The target is a DUF4864 domain-containing protein from Aliiroseovarius, possibly a single domain of it: MRFPTSLLLAMALMLSPAYAQEQSIEDVISSQIDAFGAQDADKAFSYASPTIQSLFGTPEAFGMMVQNGYPMVQNPAELEYVDQITNGSYTLQRLRIQDQSGQDHWFAYEMIVIDGDWRINGVYRIGPIGLSA

The starting binder is a nanobody: QVQLVESGGGLVQAGGSLRLSCAASGRTFIRYTEGWFRQAPGKERESVAAIIIRFGIGHYADSVKGRFTISRDNSKNTVYLQMNSLKPEDTAVYYCAATDGLFFFAEDSFDYWGQGTQVTVSS

Modelled complex:
Amino acid sequence: MRFPTSLLLAMALMLSPAYAQEQSIEDVISSQIDAFGAQDADKAFSYASPTIQSLFGTPEAFGMMVQNGYPMVQNPAELEYVDQITNGSYTLQRLRIQDQSGQDHWFAYEMIVIDGDWRINGVYRIGPIGLSA
Amino acid sequence: QVQLVESGGGLVQAGGSLRLSCAASGRTFIRYTEGWFRQAPGKERESVAAIIIRFGIGHYADSVKGRFTISRDNSKNTVYLQMNSLKPEDTAVYYCAATDGLFFFAEDSFDYWGQGTQVTVSS
Repeated sequence: MRFPTSLLLAMALMLSPAYAQEQSIEDVISSQIDAFGAQDADKAFSYASPTIQSLFGTPEAFGMMVQNGYPMVQNPAELEYVDQITNGSYTLQRLRIQDQSGQDHWFAYEMIVIDGDWRINGVYRIGPIGLSA
Repeated sequence: QVQLVESGGGLVQAGGSLRLSCAASGRTFIRYTEGWFRQAPGKERESVAAIIIRFGIGHYADSVKGRFTISRDNSKNTVYLQMNSLKPEDTAVYYCAATDGLFFFAEDSFDYWGQGTQVTVSS
């Protein structure tokens, strides 16, 4: 006996919604930037890896660091994802942020998977001079 | 504690080359970033180049791009700055600096500093 095609499709679709935890690297970074723009330090901190969370201790300390050093990530005029470079379990997402004055800033986000979710494990300012070795 | 020792500075004619070395000793960090900074007389210290150790990716100030190359010898725990096509305006004290910080940026993000090595480029 063959299963009806609609029954097999429904069984496959039941598994698809359970994968909603699979935010892409770009989704995670954009969500953290949006949280910074909303001044939601708790949410911004939740996208950080356990290592980053341990380093800064609190969402407030983390939020203050970003506010003082990276105002362009709190209120970007433009955000462009450039490329990804993988080394082992680590992925480096390079991106450009344009600030409200029109000036470009270049960043590399170090990404890891923790419990099936992408987490931000570090951010490097690479400027307009990024090169690979 | 991380200790940084620069070497390779000296006097060179314009158009010449020098290779600076930064030997690191002590604790090795997974997120180790090393940078080169320079300070000319009467000027503020400025970033020259940096390398993201995990990925082997370097980045450079516009003034040195295409002339300077940062690299790492993993077997020696040493970072090099190859300086080619040197100009009199490259004359400065060159410092290596390092951080196990995950951020971020300017010299105030670097925790460990070498003593500096003089580079003098004569015209």

The site spans the target's helices (T51, I52, L55, F56, M65), strands (I85, N87, Y90 to L92, R94, F107, A108, E110, N121 to R125) and loops (Y70, I126, G127). Numbering runs sequentially along each chain, without an antibody numbering scheme.

All structures and binding outcomes here are computed predictions, not measurements. Each design is compared with the parent sequence, the best one so far.

## Design 1: F55D

Q: What happens to binding in the F55D variant?

A: Predicted binding drops sharply. In the parent sequence, F55 of CDR2 lies against the target's N87, Y90, T91, L92 and E110. With aspartate, the binder cannot be placed reliably. The change removes a broad nonpolar ring and puts a negative charge near the target's E110, and both probably hurt.

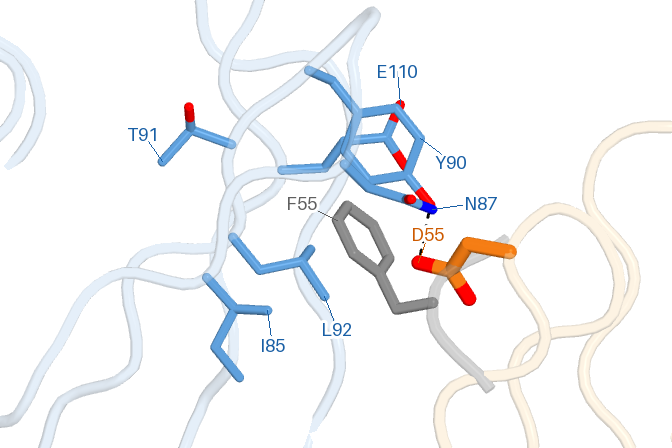
F55D beside target Y90, L92 and E110, with the old side chain gray, the new one orange and target residues blue. In every panel, a dashed line is a polar contact in that particular model; some don't hold up in repeat predictions, and the text doesn't count them.

## Design 2: F55Y

Q: True or false: F55Y would cost the binder some of its binding to the target.

A: True; binding is predicted to fall, though less than with aspartate. Tyrosine keeps the ring that rests on target Y90 and L92, yet the pose becomes uncertain. The patch may have no room or hydrogen-bond partner for the added hydroxyl.

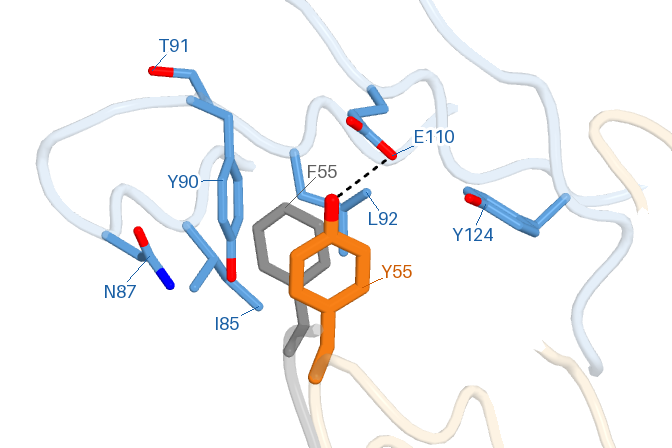
F55Y with target Y90, L92, E110 and Y124.

## Design 3: F55V

Q: Would the F55V variant be a stronger or a weaker candidate for binding the target?

A: Much weaker, the prediction says, and no dependable pose emerges. Valine is nonpolar but probably too short to cover the target surface that phenylalanine does. Together, the three substitutions suggest that this position needs both size and a nonpolar tip.

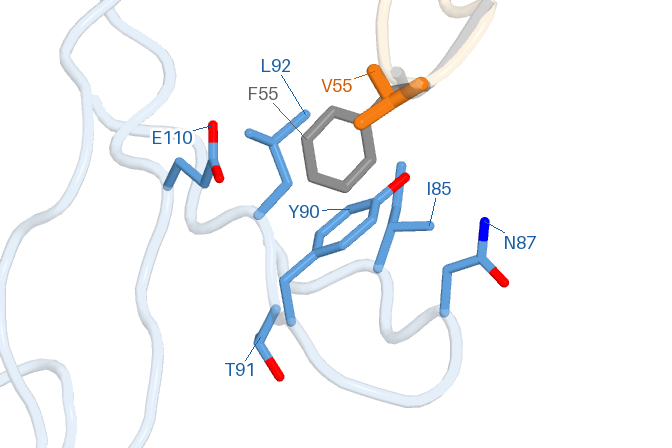
F55V with target N87, Y90, L92 and E110.

## Design 4: G58S

Q: Give me a call on G58S: keep, cut, or indifferent?

A: Cut; modelled binding worsens. The binder's G58 has no consistent contact with the target, so lost contacts cannot explain the uncertain pose with serine. Glycine allows backbone angles that other residues resist, and CDR2 may rely on that freedom.

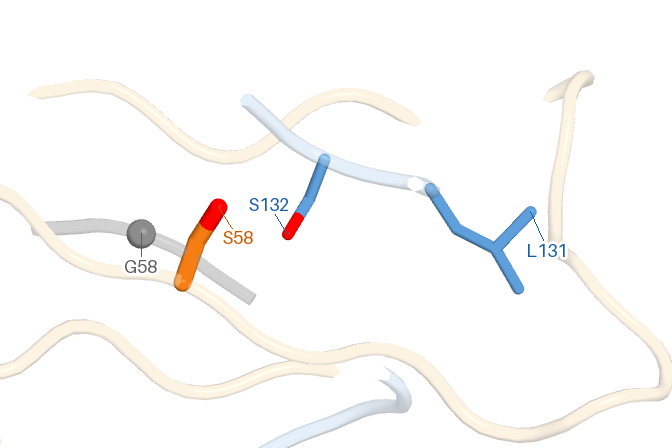
G58S with target L131 and S132.

## Design 5: F55D+F103L

Q: Rate F55D+F103L as a modification to the binder's binding.

A: Very harmful, by prediction. The parent's F103, in CDR3, nestles among target F56, F62, M65, Y70 and V123, while its F55 covers the patch around target Y90. The variant has no reliable pose. F55D alone already causes a large loss, so the leucine cannot be judged here.

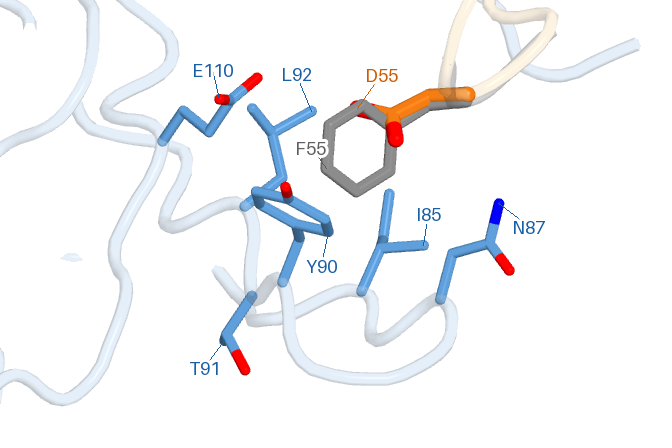
F55D with target Y90, L92 and E110, the variant laid onto the earlier design's pose.

## Design 6: R54Y

Q: What happens to binding in the R54Y variant?

A: It is expected to fall steeply. The binder's R54 forms a salt bridge with target E110, leans on Y90 and hydrogen-bonds to N87 through its backbone. With tyrosine, the placement is uncertain. A ring could still lie against Y90 but cannot pair with E110 as a positive charge does, which likely explains the loss.

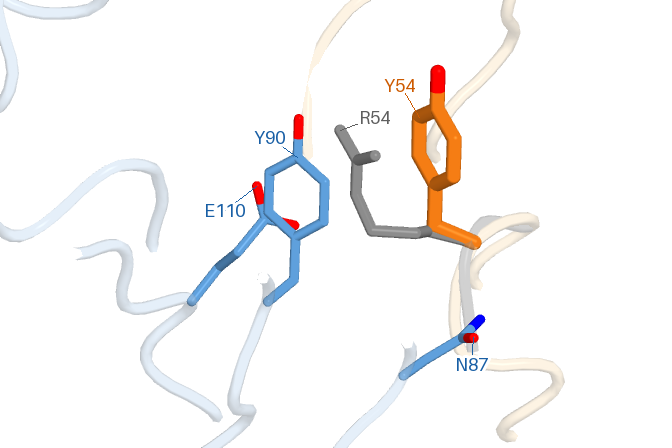
R54Y with target N87, Y90 and E110, the variant laid onto the earlier design's pose.

## Design 7: A106E

Q: True or false: A106E would cost the binder some of its binding to the target.

A: False; it gains predicted binding. Alanine at this CDR3 position makes no lasting contact, whereas glutamate reaches target R125 and forms a salt bridge. The charge pair seems to outweigh two lost contacts, binder F103 with target Y70 and binder F105 with target R125. A106E enters the parent sequence.

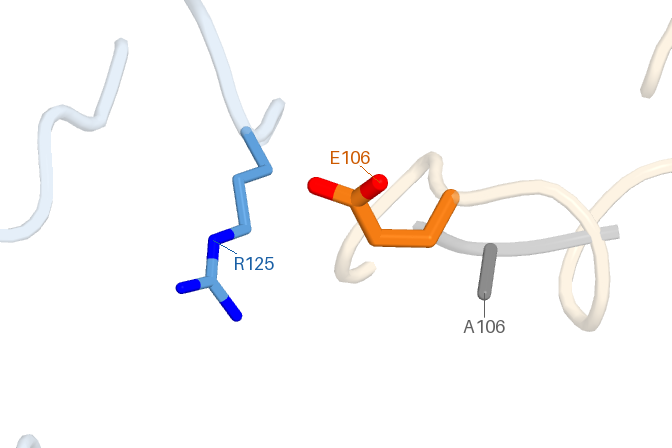
A106E with target R125.

## Design 8: F104G

Q: Would the F104G variant be a stronger or a weaker candidate for binding the target?

A: Weaker, according to the model. In the current parent, F104 presses against target M65, Y70 and V123, with a backbone hydrogen bond to Y70. Glycine only grazes Y70 and V123. Removing the ring probably leaves a gap and loosens CDR3.

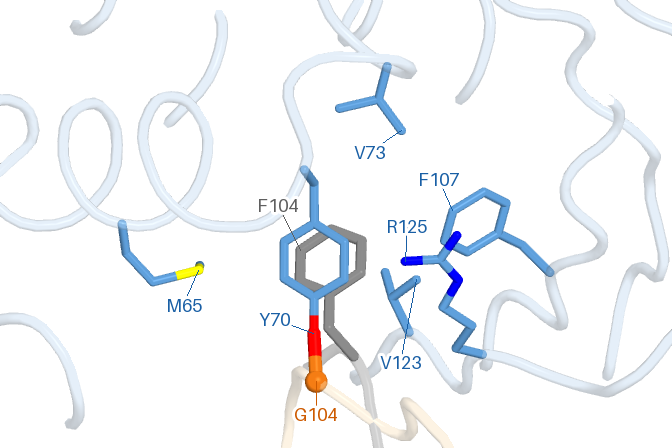
F104G with target M65, Y70, V123 and R125.

## Design 9: I57P

Q: Give me a call on I57P: keep, cut, or indifferent?

A: Cut; predicted binding is far worse. The binder's I57 makes a nonpolar contact with target I85, and with proline no trustworthy pose remains. Proline shortens the side chain and constrains the backbone, which may also displace the nearby R54 and F55 of CDR2.

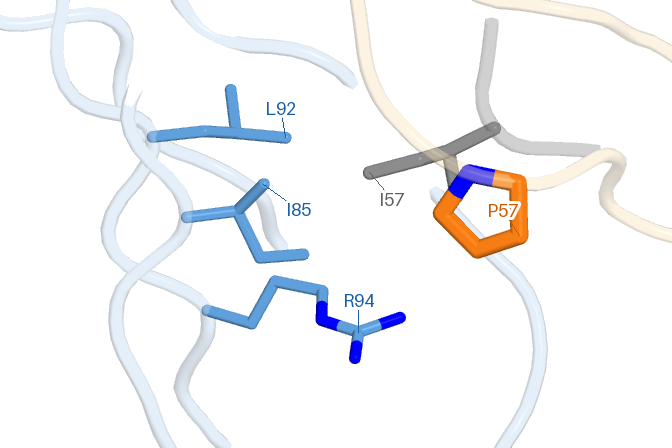
I57P with target I85, L92 and R94, the variant laid onto the earlier design's pose.

## Design 10: F105W

Q: Rate F105W as a modification to the binder's binding.

A: Harmful, the model suggests. The parent's F105 sits on target V123 and Y124, while tryptophan lies against Y70, F107 and R125 instead. The binder's F104 then loses its contact with target V123 and its backbone hydrogen bond to Y70. The larger ring appears to fit at its neighbor's expense.

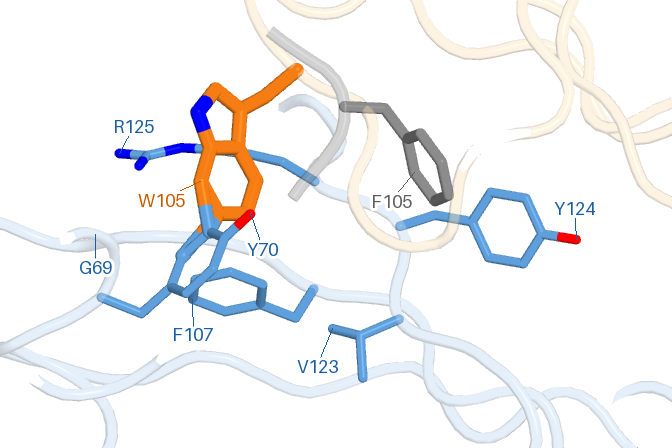
F105W with target Y70, F107, V123, Y124 and R125.

## Design 11: Y32L+L102H

Q: What happens to binding in the Y32L+L102H variant?

A: It is predicted to stay about level. In CDR1, Y32 rests on target Y124, which leucine only brushes. In CDR3, L102 rests on target I52, whereas histidine hardly reaches I52 or L55. A hydrogen bond to target Y70 forms from binder E106 as the one from F104 disappears. Either the weakened contacts matter little or the effects offset each other. Neither change is kept.

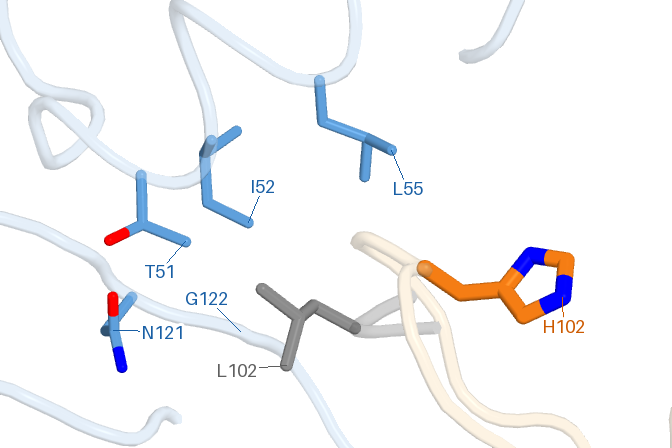
L102H with target T51, I52 and L55.

## Design 12: T33V+F103I

Q: True or false: T33V+F103I would cost the binder some of its binding to the target.

A: False; modelled binding improves. The binder's T33 only skims target Y124, while valine, with a methyl replacing the hydroxyl, settles against that ring. F103 touches target I52, F56, F62, M65 and V123, and isoleucine retains only F56. Binder L102 gains a contact with target T51, and F104 loses its backbone hydrogen bond to Y70.

A better nonpolar match at Y124 or an easier fit for CDR3 could be responsible, but neither change is tested alone. Both join the parent sequence.

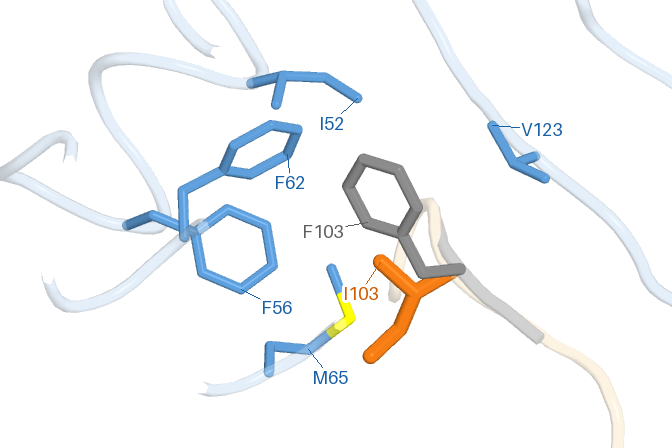
F103I with target I52, F56, F62, M65 and V123.

## Design 13: F104G

Q: With this parent, would the F104G variant be a stronger or a weaker candidate for binding the target?

A: Far weaker in the prediction. F104 now forms a backbone-to-backbone hydrogen bond with target V123, and glycine makes only glancing contacts there. Binder L102 also loses its backbone bond to V123 and its contact with T51, and I103 leaves target F56. Glycine can form the same backbone bonds in principle, so phenylalanine probably helps hold the loop in position for them.

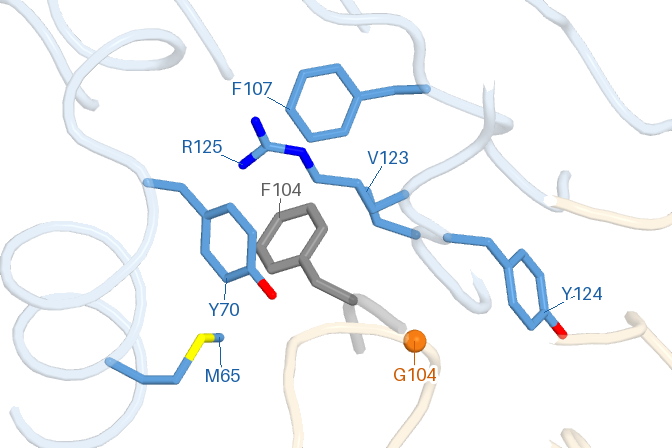
F104G with target Y70, V123, Y124 and R125.

## Design 14: Y32D

Q: Give me a call on Y32D: keep, cut, or indifferent?

A: Cut; computed binding declines. In this parent, Y32 only lightly touches target Y124, and aspartate makes no consistent contact. So small a difference hardly explains the result. Since leucine was tolerated alongside L102H, the trouble may be the charge or the loss of nonpolar bulk.

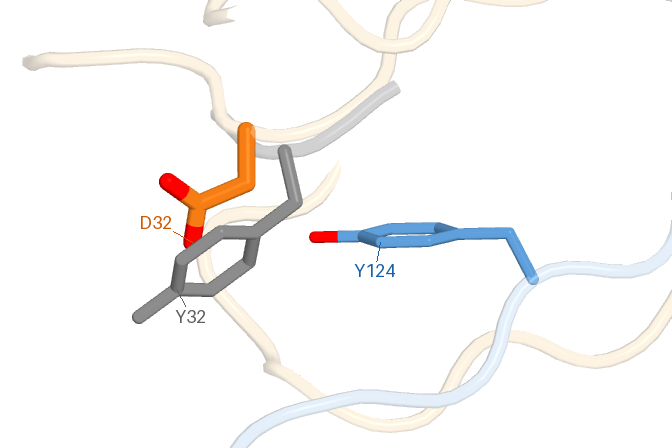
Y32D with target Y124.

## Design 15: F104G+F105W

Q: Rate F104G+F105W as a modification to the binder's binding.

A: Severely harmful, as modelled. The pose shifts, and binder position 104 trades its backbone bond with target V123 for a faint contact with R125. F105 had grazed target V123 and R125, whereas tryptophan lies on G127. Binder L102 loses its hold on target T51 and V123. The bigger ring evidently does not replace the one removed next door.

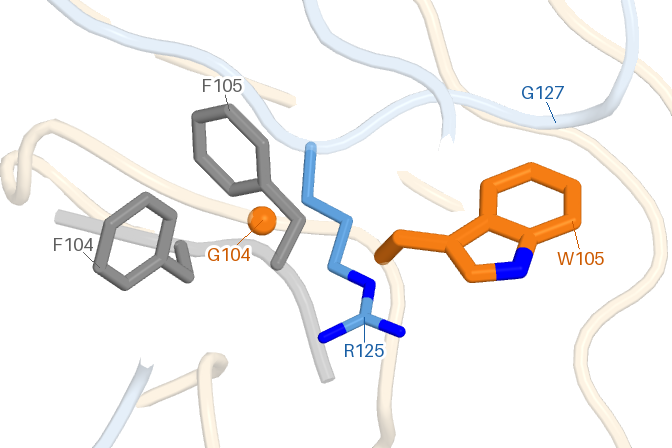
F104G+F105W with target R125 and G127, the old binder laid onto the new pose.

## Design 16: L102P

Q: What happens to binding in the L102P variant?

A: Predicted binding goes up. Leucine touches target T51 and I52 and forms a backbone hydrogen bond with V123, and proline keeps only that bond. Lacking an amide hydrogen, proline can still accept a bond through its carbonyl, and its ring may steady CDR3 in a suitable shape. As the L102H pair also hinted, leucine's packing seems dispensable. L102P is carried forward.

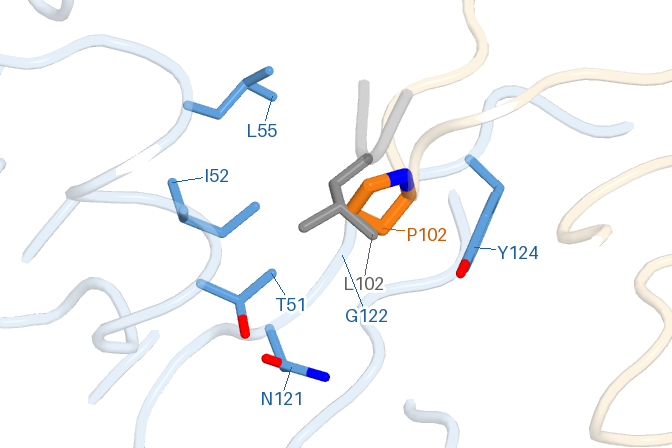
L102P with target T51, I52, L55 and Y124.

## Design 17: S109D

Q: True or false: S109D would cost the binder some of its binding to the target.

A: False; binding is predicted to improve. The binder's S109 has no regular target contact, and aspartate just brushes target Y70, too little to account for the gain. An effect on CDR3's shape or on local charge is possible. S109D is kept.

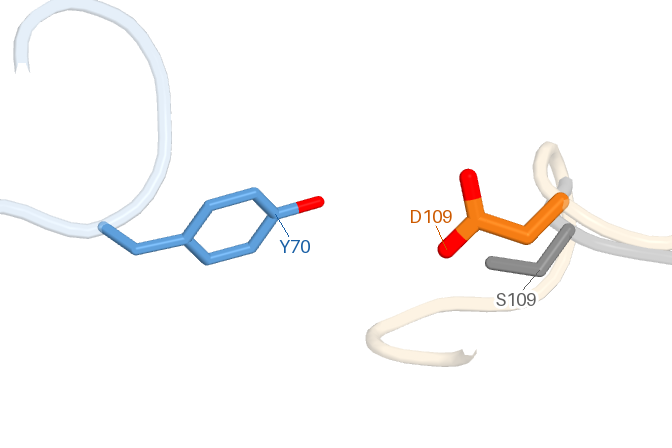
S109D with target Y70.

## What the target wants

The best design carries T33V+L102P+F103I+A106E+S109D. Its predicted binding is far better than the starting binder's, and its interface is modelled with confidence.

Its sequence is: QVQLVESGGGLVQAGGSLRLSCAASGRTFIRYVEGWFRQAPGKERESVAAIIIRFGIGHYADSVKGRFTISRDNSKNTVYLQMNSLKPEDTAVYYCAATDGPIFFEEDDFDYWGQGTQVTVSS

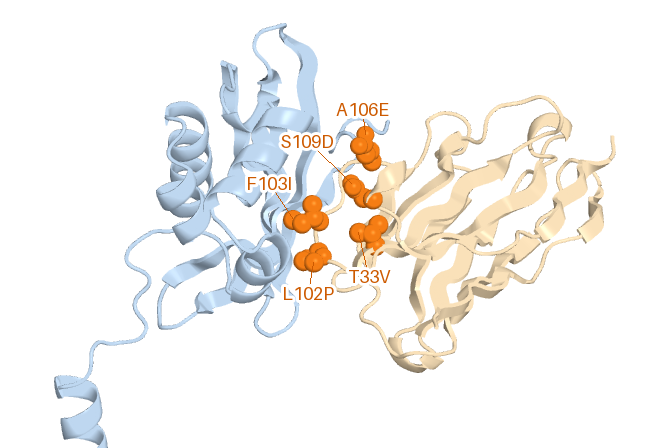
The final complex, with the target pale blue, the binder pale orange and the side chains that differ from the start as orange spheres.

In CDR2, the predictions favor a positive side chain at 54 to pair with target E110, and phenylalanine at 55 to cover the patch around target Y90 and L92. They also favor keeping I57 against target I85, with glycine at 58. Binder V33 and I52 supply nonpolar contacts to target Y124, and H59 rests on target I126.

In CDR3, they favor a well-supported backbone along the target's strand, where P102 hydrogen-bonds to V123 and F104 to V123 and R125. Nonpolar side chains flank this pairing: binder I103 meets target I52, F56 and V123, and binder F105 meets target Y70, F107 and V123. Acidic residues are favored at 106 and 109, although the E106 salt bridge with target R125 is not among the final model's main contacts, and D109's benefit remains unexplained.

The predictions argue against aspartate, valine or even tyrosine at binder position 55, and against tyrosine at 54, proline at 57, serine at 58, aspartate at 32, glycine at 104 and tryptophan at 105.